Designing a minibinder for a CEACAM20-like protein from Limanda limanda

This site asks one small protein to satisfy two kinds of surface: a greasy, leucine-rich helix, and a patch of strands and loops where hydrophobic side chains lie among threonines and asparagines. A binder must cover the nonpolar parts without stranding the polar groups between them. The target is carcinoembryonic antigen-related cell adhesion molecule 20-like from the fish Limanda limanda, possibly just one domain of it.

Target sequence: MKYSLLWSATLVLLSSGLCHGAGFVTVDVLHGITGGSVTFTTSVKPTAEPFLALTWGFNGTTNVITSTTADVVGQGYENRVEVNKSTGSLVLRHLTEKDSGEYELMIIPNGGEQIQGTAKLEVLNGPDRPIIDQTPIEAEMEERVTLRCSADSLPRATYYWRFKHMLIYGPVHFIHEMEERHLGKYTCTAQNSVTGLETSEVHKLHGT

Starting binder, 78 residues in three helices: MSKEEKIKKIRKYFKNLVKDFKEYKKRLKEKGKPKSDEEIEKILLTLMKDVFKAMGEGLTIEEKAELIAEYLEEFKKN

Co-folded model of the target and the binder:
Amino acid sequence: MKYSLLWSATLVLLSSGLCHGAGFVTVDVLHGITGGSVTFTTSVKPTAEPFLALTWGFNGTTNVITSTTADVVGQGYENRVEVNKSTGSLVLRHLTEKDSGEYELMIIPNGGEQIQGTAKLEVLNGPDRPIIDQTPIEAEMEERVTLRCSADSLPRATYYWRFKHMLIYGPVHFIHEMEERHLGKYTCTAQNSVTGLETSEVHKLHGT
Amino acid sequence: MSKEEKIKKIRKYFKNLVKDFKEYKKRLKEKGKPKSDEEIEKILLTLMKDVFKAMGEGLTIEEKAELIAEYLEEFKKN
């Protein structure tokens, strides 16, 4: 038994992290949407010969894919990843919020120095279909009525209401003393401030 | 998958890695850019660590280290 080699292997197994690279993958934040896909694009020019090895890692501890003569796909990435073996670009599909983090690339060209890089991914969500609450549930004339709108979103949504020609900014609309002119359709729109995606819901205010 | 089947797959993978990286060493030397065995062994260690992250669940640190040591010795031969 070669104790020095075994001890060195044990130290490597107990350590984590790769050297930071002179990457062609951006260090800026990439944005994705839950359920969607993202591409980590490299600036590596395609080569005539395949890379000897190519690996993508996540947060320094998780293997996404290692590609040599055969591919080894990390746990949780089965059927979700595709790598361009000529450039090292990675497609990650079926995004969830748990995919947010730092990704690390290492390429070993078939006759050159290794290439390394990193990228960050933030996975965003929503807005979901708004929920509108009316208080009180049964509105009477000359009473106060409150309409409140909420939607699940990451980051938090911004809101506005539309009623006839009126726009009301914010998630809550107060009607101090309800009159006939206040009856009708109120539309709440939620907007994800980063993606610009919008969802809307309609609430019809009735008198009793 | 049994532990024995998992180790068998890992051994096949490491055998191919060693073969490919012996060829890589030759190519670098032919291009006038030789790397030491130590430099290539660091690359091999990184790849072997990644394989264990992907398919090494259930193996002890001692089992993993023995596999690494075995195939790094194989790389040094010839």

All structures and effects of sequence changes here are inferred by computation, not measured. Each mutant is made from, and compared with, the best design so far, called the parent. Edits are always to the binder, and target residues are identified as such.

Mutant 1. L28F/A65G alters L28 in helix 1, which rests on target G111, and A65 in helix 3, which lies against target L6, A9 and T10. With these edits, the binder is predicted to hold the target less firmly, and the parent stays. No reliable pose emerges. Glycine may loosen helix 3 or the ring may crowd the target loop, but the effects cannot be separated.

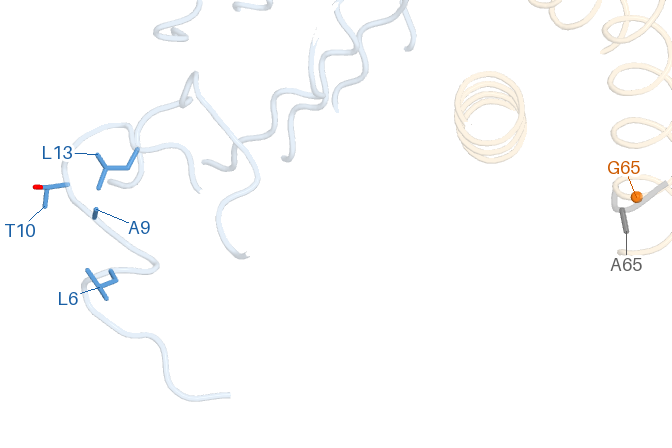
A65G beside target L6, A9, T10 and L13, with the old side chain gray, the new one orange and target residues blue. The close-ups each come from a single predicted structure, whose polar contacts are dashed; a bond that most other predictions lack is treated as absent in the text.

Mutant 2. L28Y/A54G again replaces the leucine on target G111, along with A54, which meets target N63 from helix 2. Predicted binding weakens, so neither edit is kept. The complex is too uncertain to read. As before, an aromatic ring arrives together with a helical glycine, and either could be responsible.

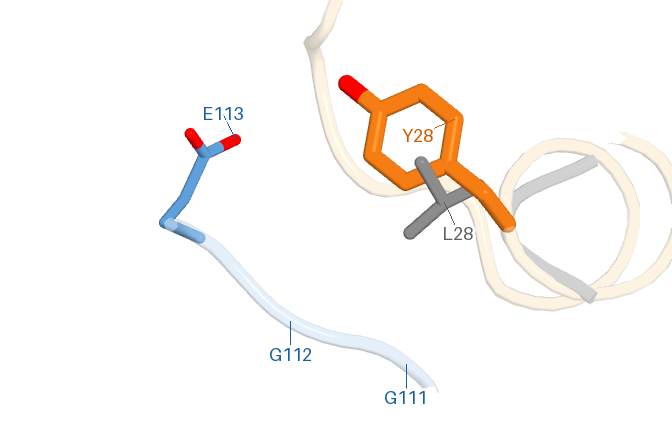
L28Y near target G111, G112 and E113, with the mutant laid onto the parent's pose.

Mutant 3. I43M/E57Q changes a helix 2 contact with target I108 and a loop residue hydrogen-bonded to target Q75. Compared with the parent, the mutant shows essentially no change in predicted affinity and is set aside. Both contacts survive, though binder D50 loses its bond to target T55. Methionine is still hydrophobic and glutamine still hydrogen-bonds, which probably explains the tolerance.

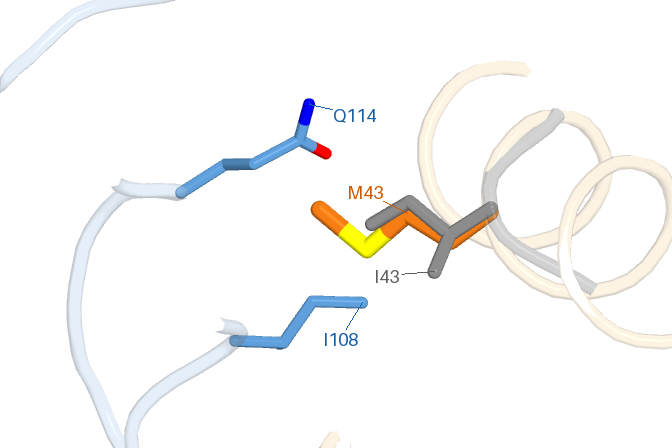
I43M with target I108 and Q114.

Mutant 4. K53Y/A54V edits neighbors in helix 2: K53 bonds to the backbone of target G60 and leans on T61, while A54 touches target N63. Modelled affinity is preserved, and the parent is retained. Y53 takes up target N63, and V54 reaches target V72 and V73. Binder T46 and L47 leave target M106, so the pair seems to trade one set of contacts for another.

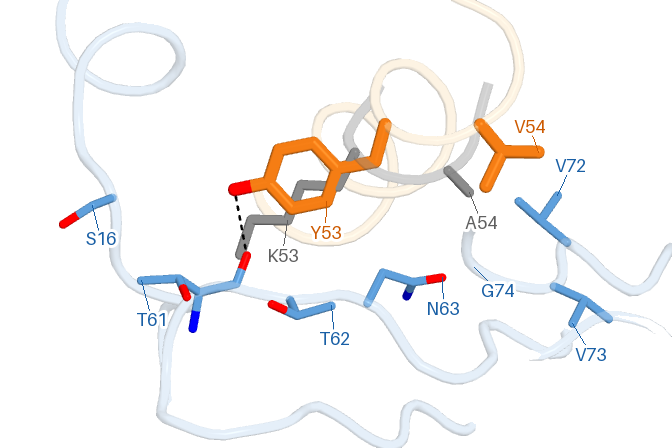
K53Y/A54V among target T61, N63, V72, V73 and nearby residues.

Mutant 5. A54L alone enlarges the alanine against target N63. The binder is expected to grip less firmly, and the edit is dropped. Its placement becomes uncertain. Since valine is tolerated alongside K53Y, the likely problem is that leucine reaches too far for this space.

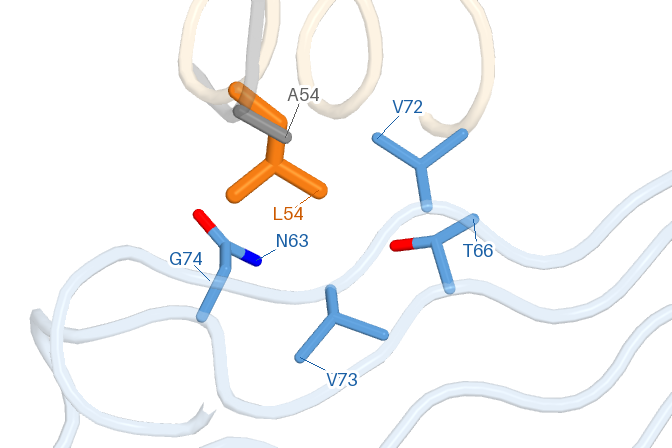
A54L with target N63, T66, V72, V73 and G74.

Mutant 6. L17R replaces a helix 1 leucine lying on target T68. Computed binding weakens, leaving the parent in place. There is no trustworthy pose to inspect, but a long, charged side chain may be costly to bury here or may disturb the binder's own packing.

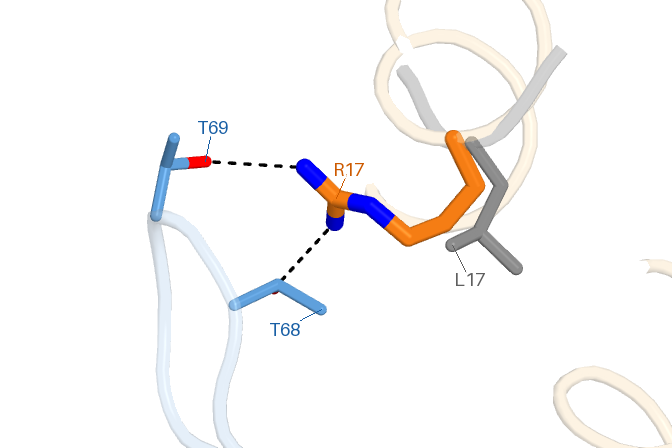
L17R beside target T68 and T69.

Mutant 7. T46F/D50Q changes two helix 2 residues facing the target's strands, where T46 touches M106 and D50 hydrogen-bonds to T55. The mutant shows a gain in predicted affinity and becomes the parent. F46 spreads across target C19, T55 and M106, while Q50 only grazes target T55, N63 and T66. The ring plausibly covers more nonpolar surface, and removing a charge may make burial easier, but the gain belongs to the pair.

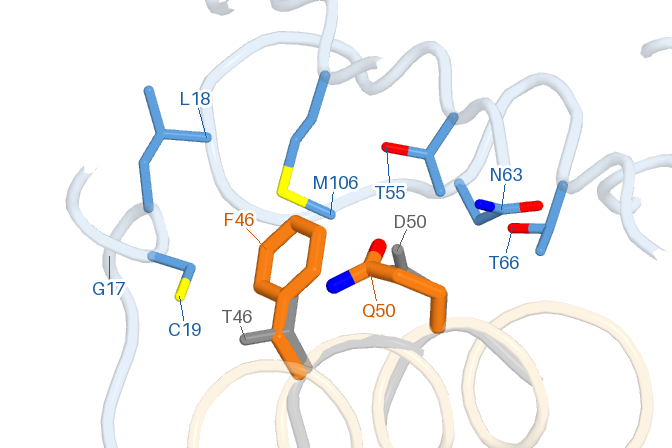
T46F/D50Q with target C19, T55, N63, T66, M106 and nearby residues.

Mutant 8. K76V replaces a lysine at the end of helix 3 that just brushes target L5. Predicted affinity stays level, and the edit is not kept. V76 finds no lasting partner, suggesting that this position is too peripheral to matter much.

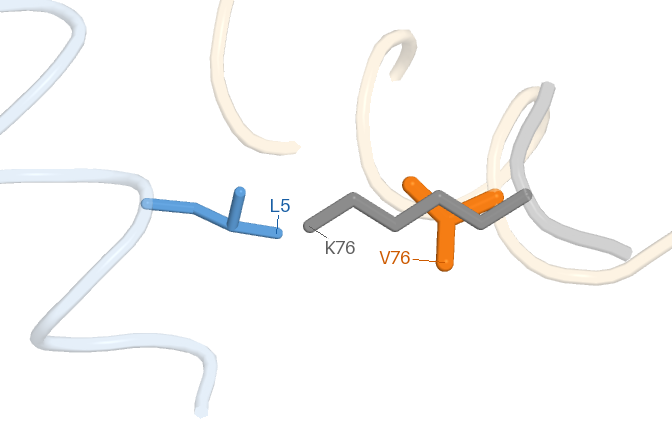
K76V near target L5.

Mutant 9. L45I/A65Y alters two contacts with the target helix: L45 on its V12, and A65 on its L6, A9 and T10. In the model, the binder holds on about as firmly, so the parent stands. Neither new residue keeps a steady contact, and binder K49 and F52 also lose their hold on that helix. These contacts apparently contribute little to the prediction.

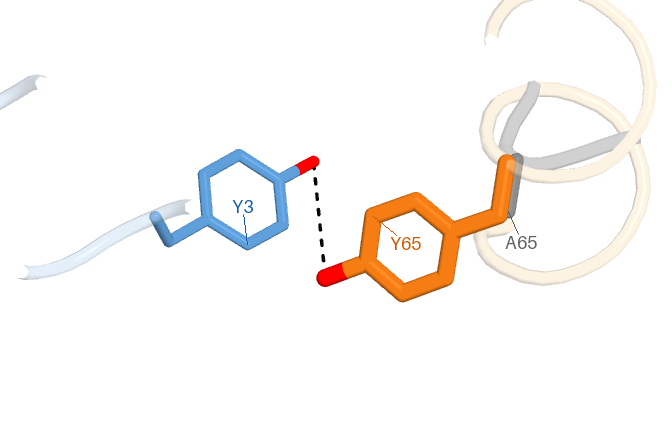
A65Y and target Y3, with the parent laid onto the mutant's pose.

Mutant 10. K64R swaps the helix 3 lysine lying against target L13. Predicted binding holds steady, and the parent is unchanged. R64 has no consistent partner, and binder L45 and K49 release target V12 and S15, while Q50 gains a bond to target N63. Again, the grip on the target helix looks negotiable.

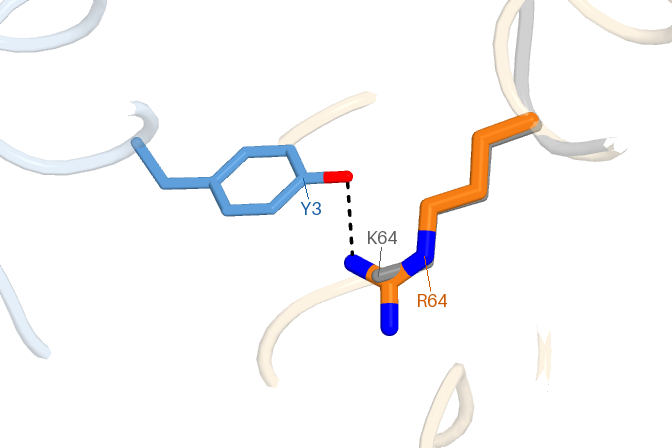
K64R and target Y3, with the parent laid onto the mutant's pose.

Mutant 11. N16I replaces a helix 1 asparagine in slight contact with target T69. Relative to the parent, this mutant shows a large gain in predicted affinity and takes its place. I16 itself only skims target T69 and A70. Elsewhere, binder D20 bonds to target T69 and binder K31 forms a salt bridge with target E49, while binder L17 and Y24 lose contacts. Isoleucine suits a helix better than asparagine and may help reseat helix 1, but its own contacts do not explain so large an effect.

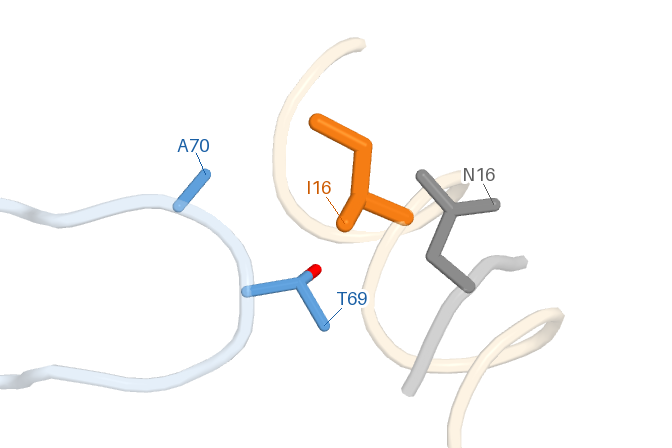
N16I beside target T69 and A70.

Mutant 12. F21W/L45E changes F21 in helix 1, on target L52, and L45 in helix 2, on target V12. Computed affinity is maintained, and neither edit goes forward. W21 still covers target L52, while E45 has no stable contact. Position 21 appears to accept a larger ring, and position 45 seems not to need a hydrophobe.

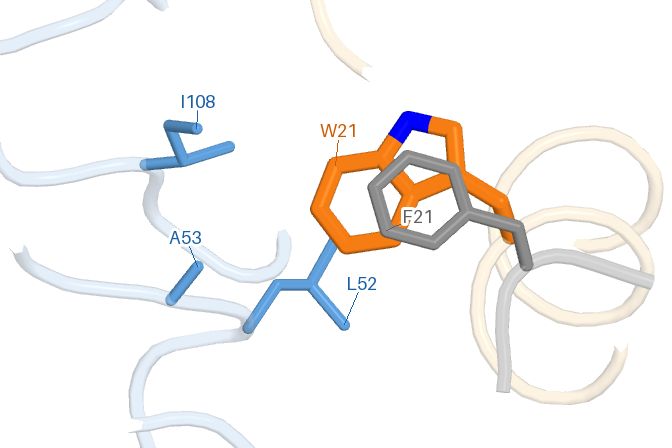
F21W with target L52, A53 and I108.

Mutant 13. L47P/E66F edits L47, set in helix 2 against target A53 and I108, and E66, which glances off target M1 and L6 from helix 3. The binder is predicted to hold the target far less firmly, and the mutant is discarded. No dependable pose remains. Proline probably disrupts the helix that carries the central contacts, although E66F may contribute.

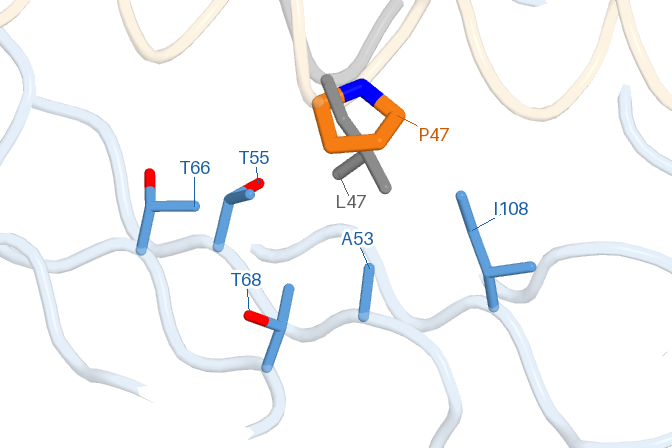
L47P with target A53, T55, T66, T68 and I108.

Mutant 14. Y13K/A69Y replaces Y13 in helix 1, which hydrogen-bonds to target T68 and the A70 backbone while covering A70 and V72, and A69 in helix 3, which touches target M1 and L5. Modelled binding weakens, so the parent stays. K13 retains target V72 and bonds to the target's D71 backbone, and Y69 keeps only target L5. Lysine may be a poor substitute for a ring that both packs and bonds, but neither edit is tested alone.

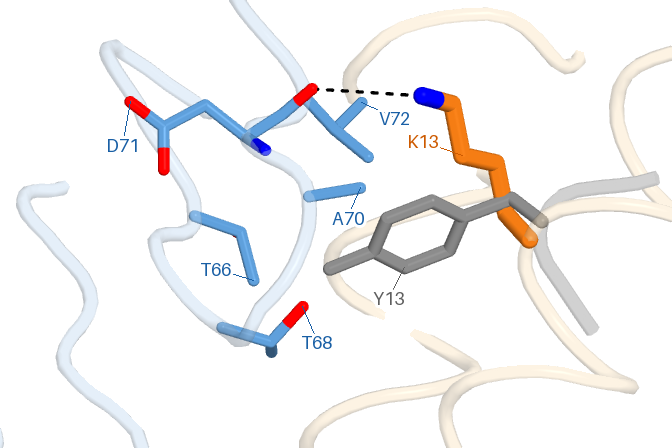
Y13K with target T66, T68, A70, D71 and V72.

Mutant 15. F21M/L28M changes two helix 1 residues, F21 on target L52 and L28, which now barely reaches target N110. Against the parent, predicted affinity rises, and both edits are carried forward. M21 keeps target L52 and M28 settles on target G111. Binder D20, I43 and F46 add contacts with target T68, L52 and T55, respectively. Flexible methionines may let the surfaces fit more closely, though their shares are unknown.

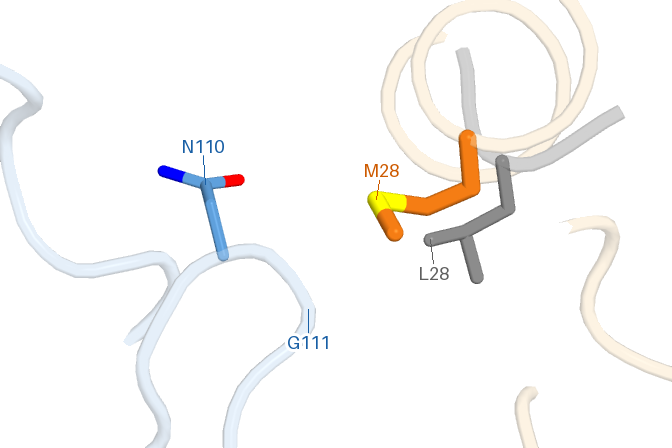
L28M beside target N110 and G111.

Mutant 16. Y24N shrinks a helix 1 tyrosine lying across target L52 and N110. Expected affinity is preserved, and the parent is kept. N24 still touches target L52 and hydrogen-bonds to both the backbone and side chain of target N110. Binder K35 gains bonds to the same loop while R27 and M28 let go, so new polar contacts may offset the losses.

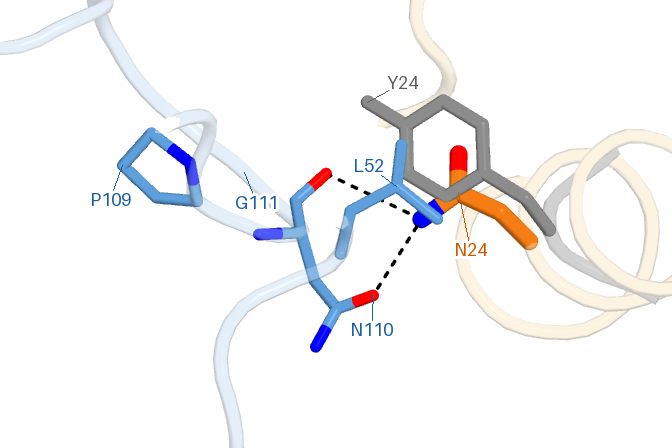
Y24N with target L52, P109, N110 and G111.

Mutant 17. K31E reverses the charge of the helix 1 lysine paired with target E49. The binder is predicted to hold the target just as firmly, and the edit is not adopted. E31 makes no persistent contact. The salt bridge is probably exposed to water and worth little.

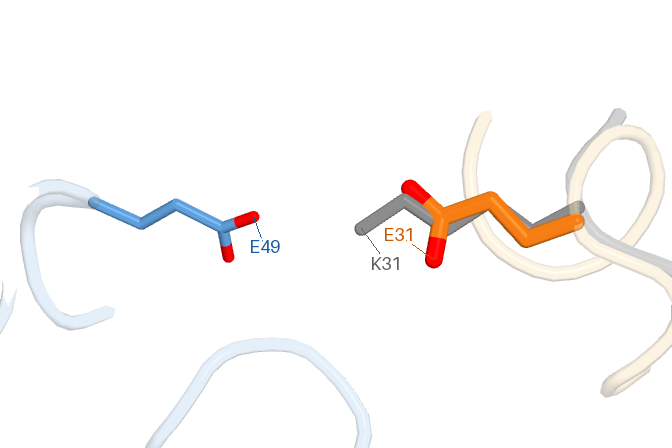
K31E near target E49.

The best design is mutant 15, which carries N16I/F21M/L28M/T46F/D50Q. It is predicted to bind far better than the start, with a confidently modelled interface.

Final sequence: MSKEEKIKKIRKYFKILVKDMKEYKKRMKEKGKPKSDEEIEKILLFLMKQVFKAMGEGLTIEEKAELIAEYLEEFKKN

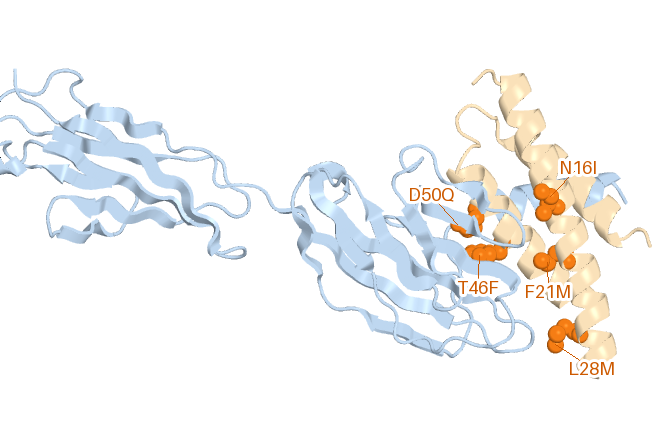
The final complex, with the target pale blue, the binder pale orange and side chains that differ from the start as orange spheres.

The predictions favor a binder whose first two helices fit the target's strands and loops. On helix 1, they favor isoleucine at 16, beside target A70, and methionines at 21 and 28, on target L52 and G111. Y13 on target V72 and D20, bonded to target T68 and T69, are worth keeping, though neither is tested alone. On helix 2, they favor an aromatic residue at 46 over target T55, M106 and I108, paired with neutral glutamine at 50. Hydrophobes at 43 and 47 and a small residue at 54 complete that face.

Binder positions 24, 31, 45, 64 and 76 look permissive, as do several contacts with the target helix. The predictions argue against arginine at 17 and leucine at 54. On evidence from paired edits only, they also discourage proline at 47, lysine at 13, aromatic rings at 28 and glycine within the helices.